The target is an integrase from Pseudomonadota, possibly a single domain of it: MIRFGPHIRLTRRETERFKLITDLEPVGIRTLADLDAYIAQCKAHYWGVSRDTQFLHWLIDREYQKCRSAA

The starting binder is a 120-residue nanobody: QVQLVESGGGLVQAGGSLRLSCAASGFPDDNYVANWFRRAPGKEREFVAAIDIEYGSTFYTDSVQGRFTISRDHAKNTVSLQMNSLRPEDTAVYYCAALVLDDGRITLYWGQGTRVTVSA

Backbone model:
């Protein structure tokens, strides 16, 4: 993730990885709040308590953590 | 060339413990998820545990939660599965696997498997 002042930009690789995991492309991500809202949207779309759903949420959180660490 | 080699399988009594190891080589970085799967006789392969190699966060299937611990050792390039309080139902061939998301694709690499037998 690229940071400049209060703004961010996901790299092409980060965008592709989120889309691979969620089948929901992150669009219009310009701030950390935008990214947080995208994560919440993905988890709401794939709601539930099954192990498959929780593993998907775990993968999403893993990608989010990696974006934050790369800044 | 990515390679995964399991070891540590064997025969153990119910209630006992066993530690499996997976030697991982050929990865360009630590940006992957290591997994354990198992295949019991007459059943399909099922997920057991996962670990993020870079950050160390873990995820387990319900039936092993609290009994099994997945871990990694960066210095040895190994992933381990500590299996405690073993039950006959844990009898299976255990497979190490690596999940890689790169180049617009999801790729899963497999080891050869190591056999675990839990006797009553």
């Amino acid at each position: 993730m690229i940071r400049f002042g209060p703004h961010i930009r996901l790299t092409r690789r980060e965008t592709e990885r989120f889309k691979l995991i969620t089948d929901l492309e992150p669009v219009g991500i310009r701030t950390l709040a935008d990214l947080d809202a995208y994560i919440a949207q993905c988890k709401a779309h794939y709601w539930g308590v099954s192990r498959d759903t929780q593993f998907l949420h775990w993968l999403i959180d893993r990608e989010y953590q990696k974006c934050r660490s790369a800044a | 060339q990515v390679q995964l080699v399991e070891s540590g399988g064997g025969l153990v009594q119910a209630g006992g413990s066993l530690r499996l190891s997976c030697a991982a080589s050929g990865f360009p970085d630590d940006n992957y998820v290591a997994n354990w799967f198992r295949r019991a006789p007459g059943k399909e392969r099922e997920f057991v545990a996962a670990i993020d190699i870079e950050y160390g966060s873990t995820f387990y299937t319900d039936s092993v939660q609290g009994r099994f611990t997945i871990s990694r050792d960066h210095a040895k390039n190994t992933v381990s599965l500590q299996m405690n309080s073993l039950r006959p139902e844990d009898t299976a061939v255990y497979y190490c696997a690596a999940l890689v998301l790169d180049d617009g694709r999801i790729t899963l690499y497999w080891g050869q498997g190591t056999r675990v037998t839990v006797s009553a």

The site is helical. It combines the target's hydrophobic Leu20, Ile21, Phe55, Trp58 and Leu59 with its basic Arg13, Arg17, Arg51, Arg62 and Lys66. Numbering runs sequentially along each chain, with no antibody scheme applied. All structures and outcomes here are computed, and none comes from an experiment. Each mutant is built on the template, meaning the best design so far.

Changing Val33 to Leu in CDR1 gives what is modelled as a much weaker binder. Val33 rests against the target's Trp58 and Arg62, and with leucine there the nanobody cannot be placed reliably. The space beside those large side chains may suit a compact residue better than a longer one.

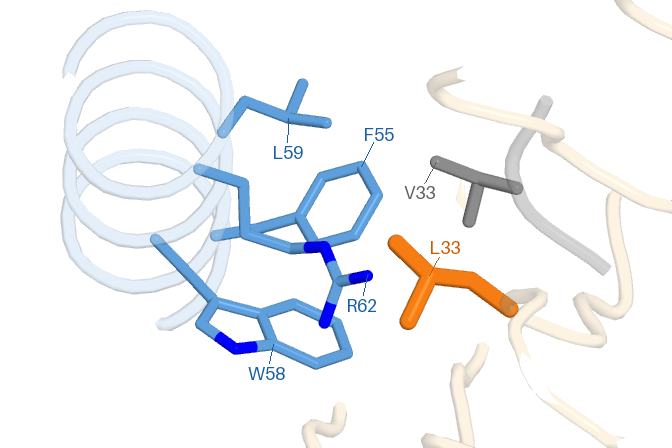
Val33 to Leu, with the old side chain in gray, the new one in orange, and target Phe55, Trp58, Leu59 and Arg62 in blue. Here and below, any dashes link polar atoms that lie close in one sampled model; the text follows the consensus of the predictions, so the two can differ.

With Gly104 to Tyr in CDR3, the predicted hold on the target is looser than the template's. Gly104 only grazes target Leu20, and the mutant's position is uncertain. There may be little room for a ring, or the loop may need glycine's backbone freedom.

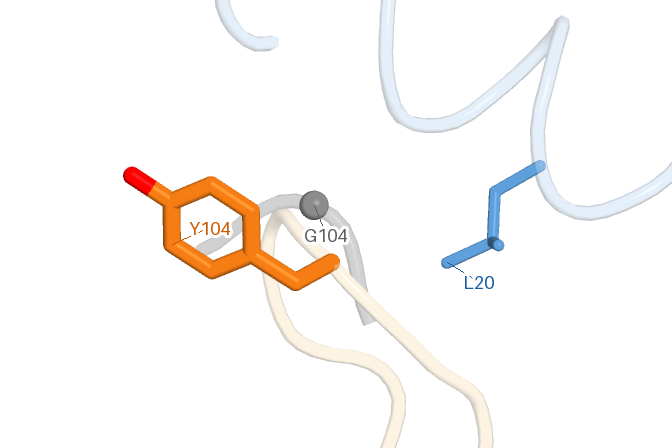
Gly104 to Tyr, shown with target Leu20.

Together, Asn31 to Gln in CDR1 and Phe59 to Thr in CDR2 make a far poorer predicted binder. Asn31 hydrogen-bonds to target Arg62 and Lys66, while Phe59 lies against target Arg51, Gln54, Phe55 and Trp58. No dependable complex emerges for the mutant. Losing that broad aromatic contact is a plausible cause, but the two changes cannot be separated.

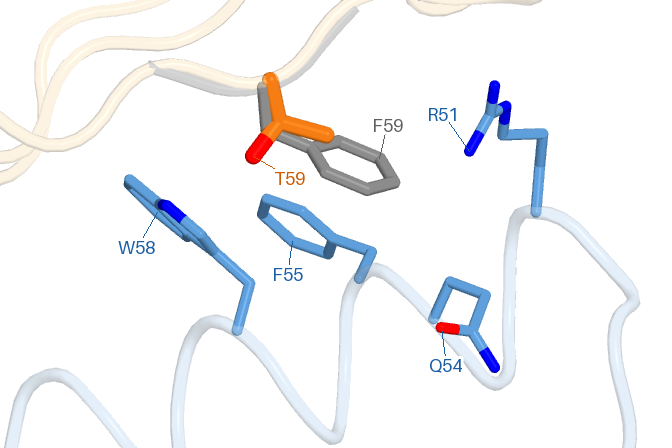
Phe59 to Thr, laid onto the template's pose, with target Arg51, Gln54, Phe55 and Trp58.

After Glu54 to Leu in CDR2, the nanobody is expected to bind much less readily. Glu54 forms a salt bridge with target Lys66, which leucine cannot do, and the mutant has no well-defined placement. This suggests that the negative charge matters at this basic part of the site.

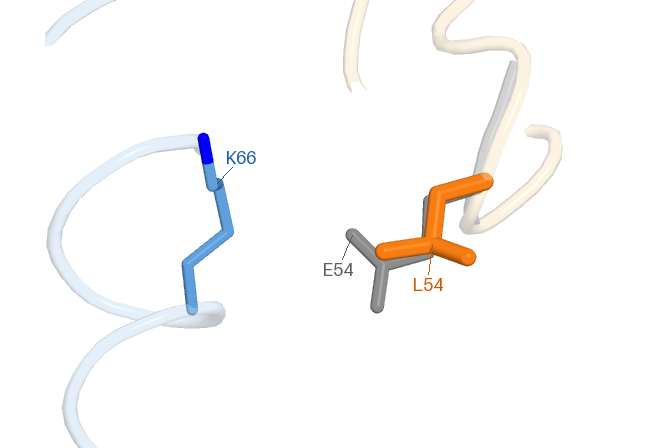
Glu54 to Leu, shown with target Lys66.

For Leu99 to Val plus Leu101 to Val, both in CDR3, the computed result is a large loss in complex formation. Leu99 contacts target Leu59, and Leu101 sits against target Ile21 while its backbone hydrogen-bonds to target Arg17. The mutant's contacts are uncertain. Valine is a carbon shorter, so one or both side chains may fall short of their partners.

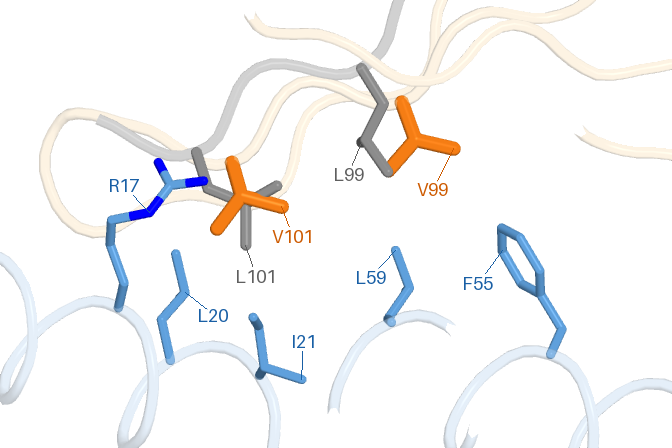
Leu99 to Val and Leu101 to Val, with target Arg17, Leu20, Ile21, Phe55 and Leu59.

Adding Leu101 to Tyr and Arg105 to Trp in CDR3 should make binding much weaker. In the template, Leu101 meets target Arg17 and Ile21, whereas Arg105 just brushes target Leu20. The mutant does not settle convincingly on the target. Two bulky rings may crowd the loop, though either could be responsible alone.

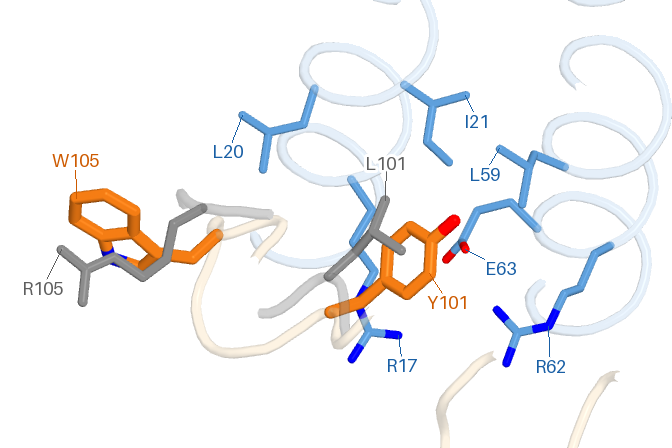
Leu101 to Tyr and Arg105 to Trp, with target Arg17, Leu20, Ile21, Leu59, Arg62 and Glu63.

Modelled with the target, the mutant carrying Leu99 to Ile and Arg105 to Val appears to be a weaker binder. Its geometry is too uncertain to show what becomes of the original contacts with target Leu59 and Leu20. Both new residues branch close to the backbone, which might reshape CDR3, and the loop also loses a charge.

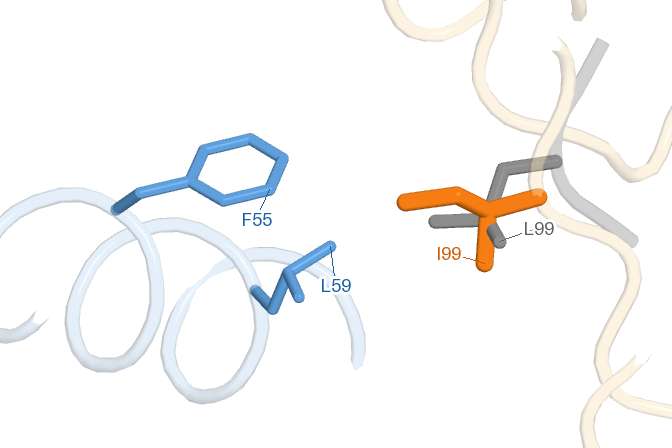
Leu99 to Ile, shown with target Phe55 and Leu59.

Judged against the template, Gly104 to Leu loosens the predicted grip. Glycine's light contact with target Leu20 gives way to an unresolved interface. Since both an aromatic and an aliphatic replacement fare worse, small size or flexibility probably matters here.

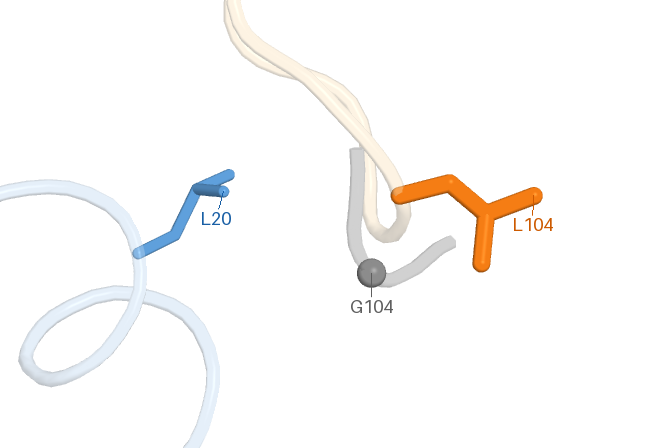
Gly104 to Leu, shown with target Leu20.

Leu101 to Ile makes the nanobody a better predicted binder. The backbone hydrogen bond to target Arg17 remains, and the packing spreads from target Ile21 to include Arg17 and Leu20. The two residues are isomers, so the gain likely comes from shape, with isoleucine's branch better placed against the helix. This mutant becomes the template.

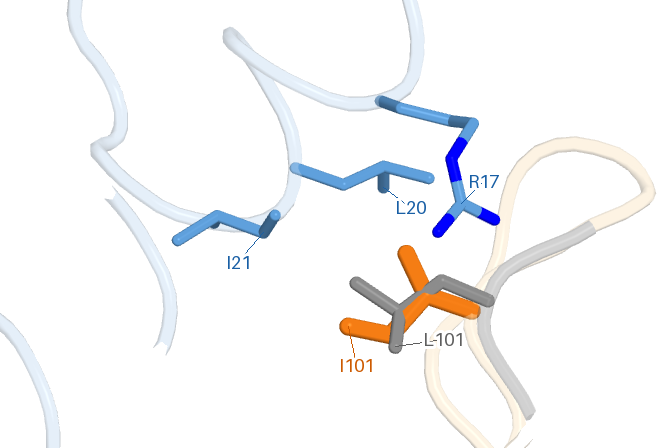
Leu101 to Ile, with target Arg17, Leu20 and Ile21.

With Asn31 to Tyr, the nanobody is predicted to bind far less readily. Asparagine's small amide hydrogen-bonds to target Arg62 and Lys66, and the tyrosine mutant yields no trustworthy arrangement. A large ring probably cannot reproduce those polar contacts in the same space.

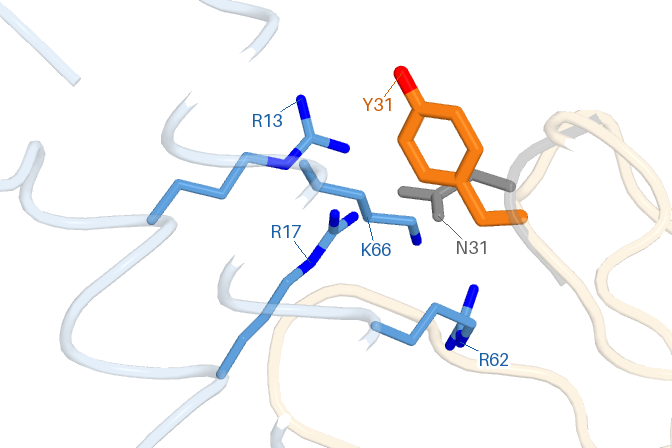
Asn31 to Tyr, with target Arg13, Arg17, Arg62 and Lys66.

Ile101 to Thr brings a large computed loss in binding. Ile101 lies across target Arg17, Leu20 and Ile21, and with threonine the complex is poorly defined. Threonine branches at the same carbon but is smaller and polar, so branching alone seems insufficient without enough hydrophobic surface.

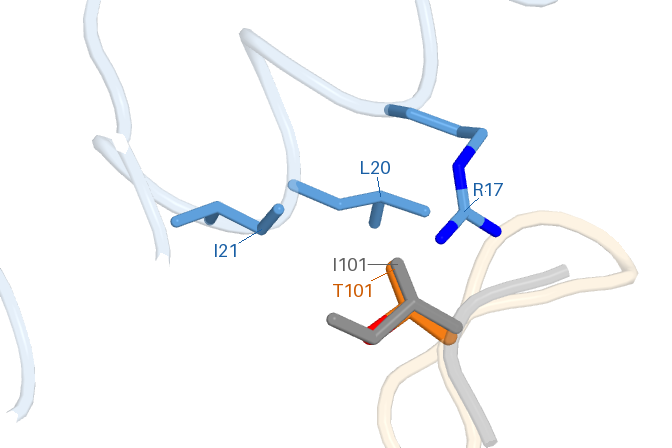
Ile101 to Thr, with target Arg17, Leu20 and Ile21.

Introducing Tyr55 to Leu in CDR2 and Leu108 to Tyr in CDR3 should tighten binding. In this template the binder's Tyr55 leans only on target Lys66, while leucine reaches target Arg62, Gln65 and Lys66. Leu108 has no consistent partner, and its replacement lightly touches target Phe55. Leucine may fit the aliphatic stems of those polar target residues better, but neither change is tested alone. Both enter the template.

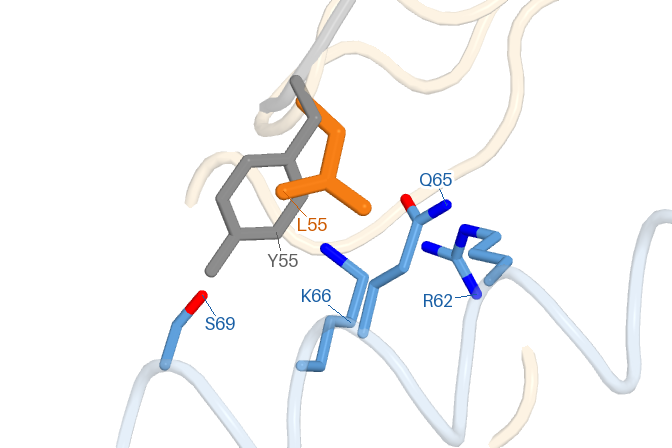
Tyr55 to Leu, with target Arg62, Gln65, Lys66 and Ser69.

The CDR1 mutant with Asn31 to Asp and Tyr32 to Trp is modelled as a stronger binder. Asn31 at this stage hydrogen-bonds to target Arg62, whereas aspartate forms salt bridges with target Arg13, Arg17, Arg62 and Lys66. Binder position 32 only skims target Arg62 before and after, and the binder's Leu55 loses its contact with that arginine. A compact acid among basic residues is the likelier explanation, although the tryptophan may contribute. Both changes are carried forward.

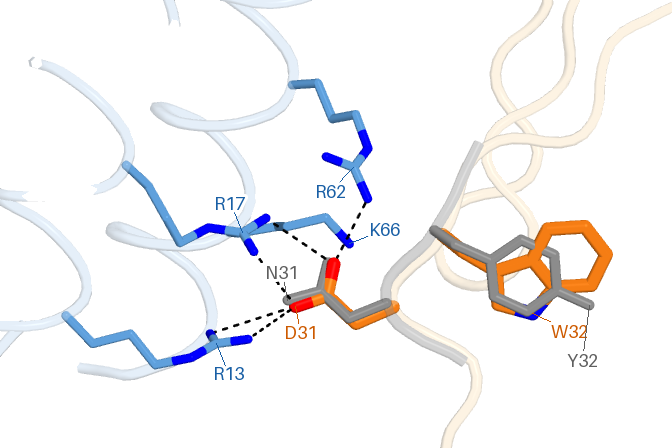
Asn31 to Asp and Tyr32 to Trp, with target Arg13, Arg17, Arg62 and Lys66.

With Asp52 to Lys in CDR2 and Asp103 to Tyr in CDR3, the predicted hold is far looser. Asp52 nestles against target Trp58 and Arg62 and forms salt bridges with target Arg62 and Lys66, while Asp103 has no regular contact. The mutant cannot be positioned with confidence. Repulsion between the new lysine and the basic site seems likely, though an effect of the tyrosine cannot be excluded.

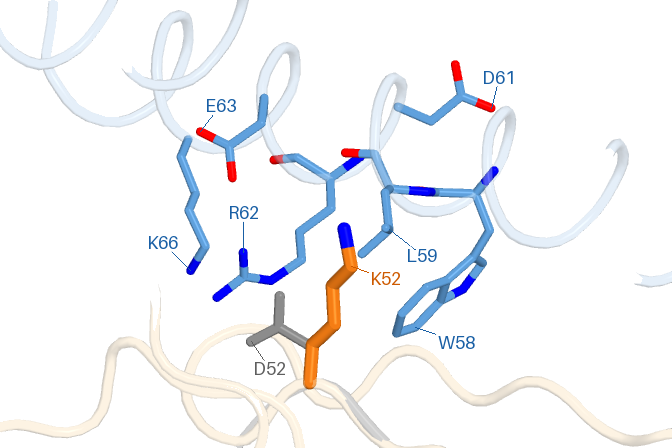
Asp52 to Lys, laid onto the template's pose, with target Trp58, Leu59, Asp61, Arg62, Glu63 and Lys66.

Relative to the template, Val33 to Leu with Ser57 to Pro in CDR2 makes a poorer predicted binder. Leu33 still contacts target Trp58 and Arg62, and proline sits against that tryptophan where serine hardly reaches it. Elsewhere, however, the binder's Asp52 loses its salt bridge to target Lys66, and its Leu99 loses contact with target Leu59. The longer residue at 33 may nudge the surfaces apart, which would agree with its result as a single change.

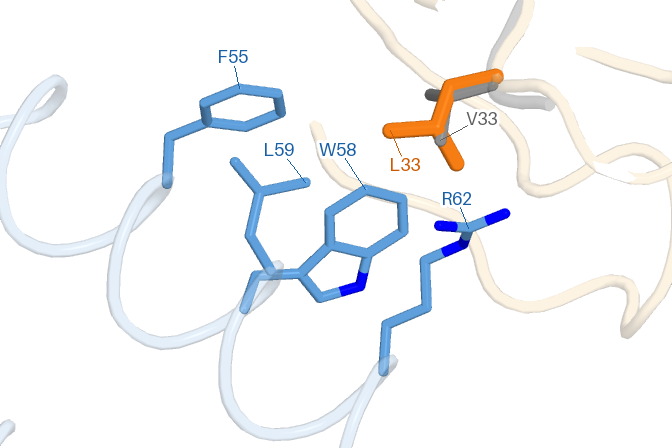
Val33 to Leu, with target Phe55, Trp58, Leu59 and Arg62.

After Asp52 to Gln in CDR2 and Asp102 to Asn in CDR3, the nanobody is expected to bind less readily. Gln52 stays against target Trp58 and Arg62 but lacks the salt bridges to target Arg62 and Lys66. Asn102 keeps only a faint contact with target Arg13, where aspartate forms a salt bridge. The binder's Leu55 also slips off target Lys66, while its Ser57 gains packing and a hydrogen bond with target Trp58. Those gains apparently do not make up for the lost charge pairs.

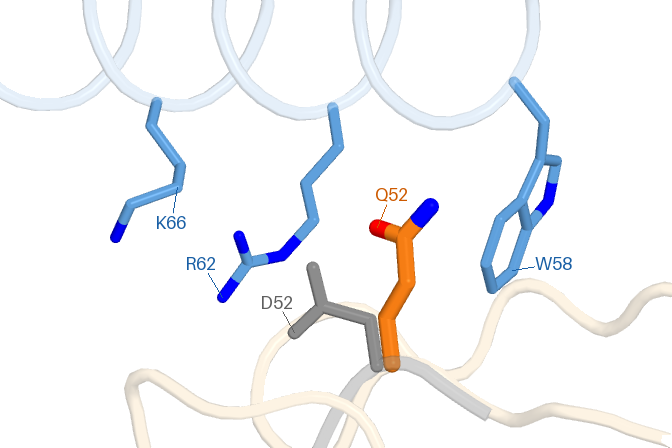
Asp52 to Gln, with target Trp58, Arg62 and Lys66.

The best design overall carries Asn31 to Asp, Tyr32 to Trp, Tyr55 to Leu, Leu101 to Ile and Leu108 to Tyr. Its interface is modelled with confidence, and it is predicted to bind far better than the starting nanobody.

Its sequence is: QVQLVESGGGLVQAGGSLRLSCAASGFPDDDWVANWFRRAPGKEREFVAAIDIELGSTFYTDSVQGRFTISRDHAKNTVSLQMNSLRPEDTAVYYCAALVIDDGRITYYWGQGTRVTVSA

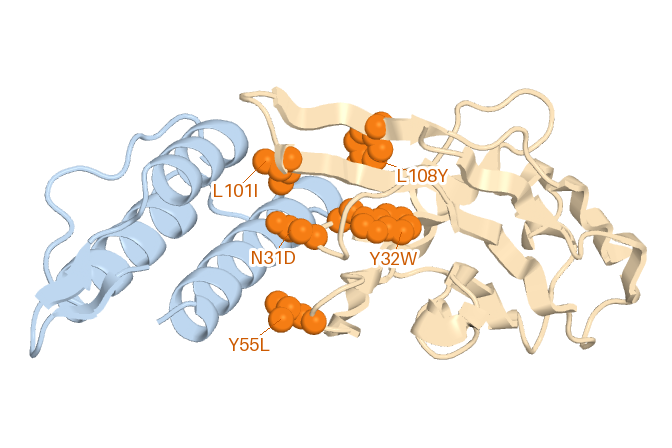
The whole final complex, with the target in pale blue, the binder in pale orange, and side chains that differ from the start as orange spheres.

For this target, the predictions favor acidic side chains facing the basic residues. On the binder, Asp31 sits among target Arg13, Arg17, Arg62 and Lys66, Asp52 pairs with target Arg62 and Lys66, Glu54 with target Lys66, and Asp102 with target Arg13.

They also favor closely fitted hydrophobic residues. The binder's Val33, Ala50 and Phe59 surround target Trp58, which also hydrogen-bonds to the backbone of binder Thr58. Binder Phe47 and Leu99 help cover target Phe55, and binder Leu55 lies along target Gln65 and Lys66. At binder position 101, isoleucine is the best residue tried against target Arg17, Leu20 and Ile21, with binder Ile106 also meeting that leucine.

Single changes to the binder argue against lengthening Val33, putting a ring at 31, replacing Glu54 with a hydrophobic residue, making 101 small and polar, or adding bulk at Gly104. Paired changes suggest, less conclusively, keeping its Phe59 and Leu99, preserving the charge of Asp102, and neither neutralizing nor reversing that of Asp52.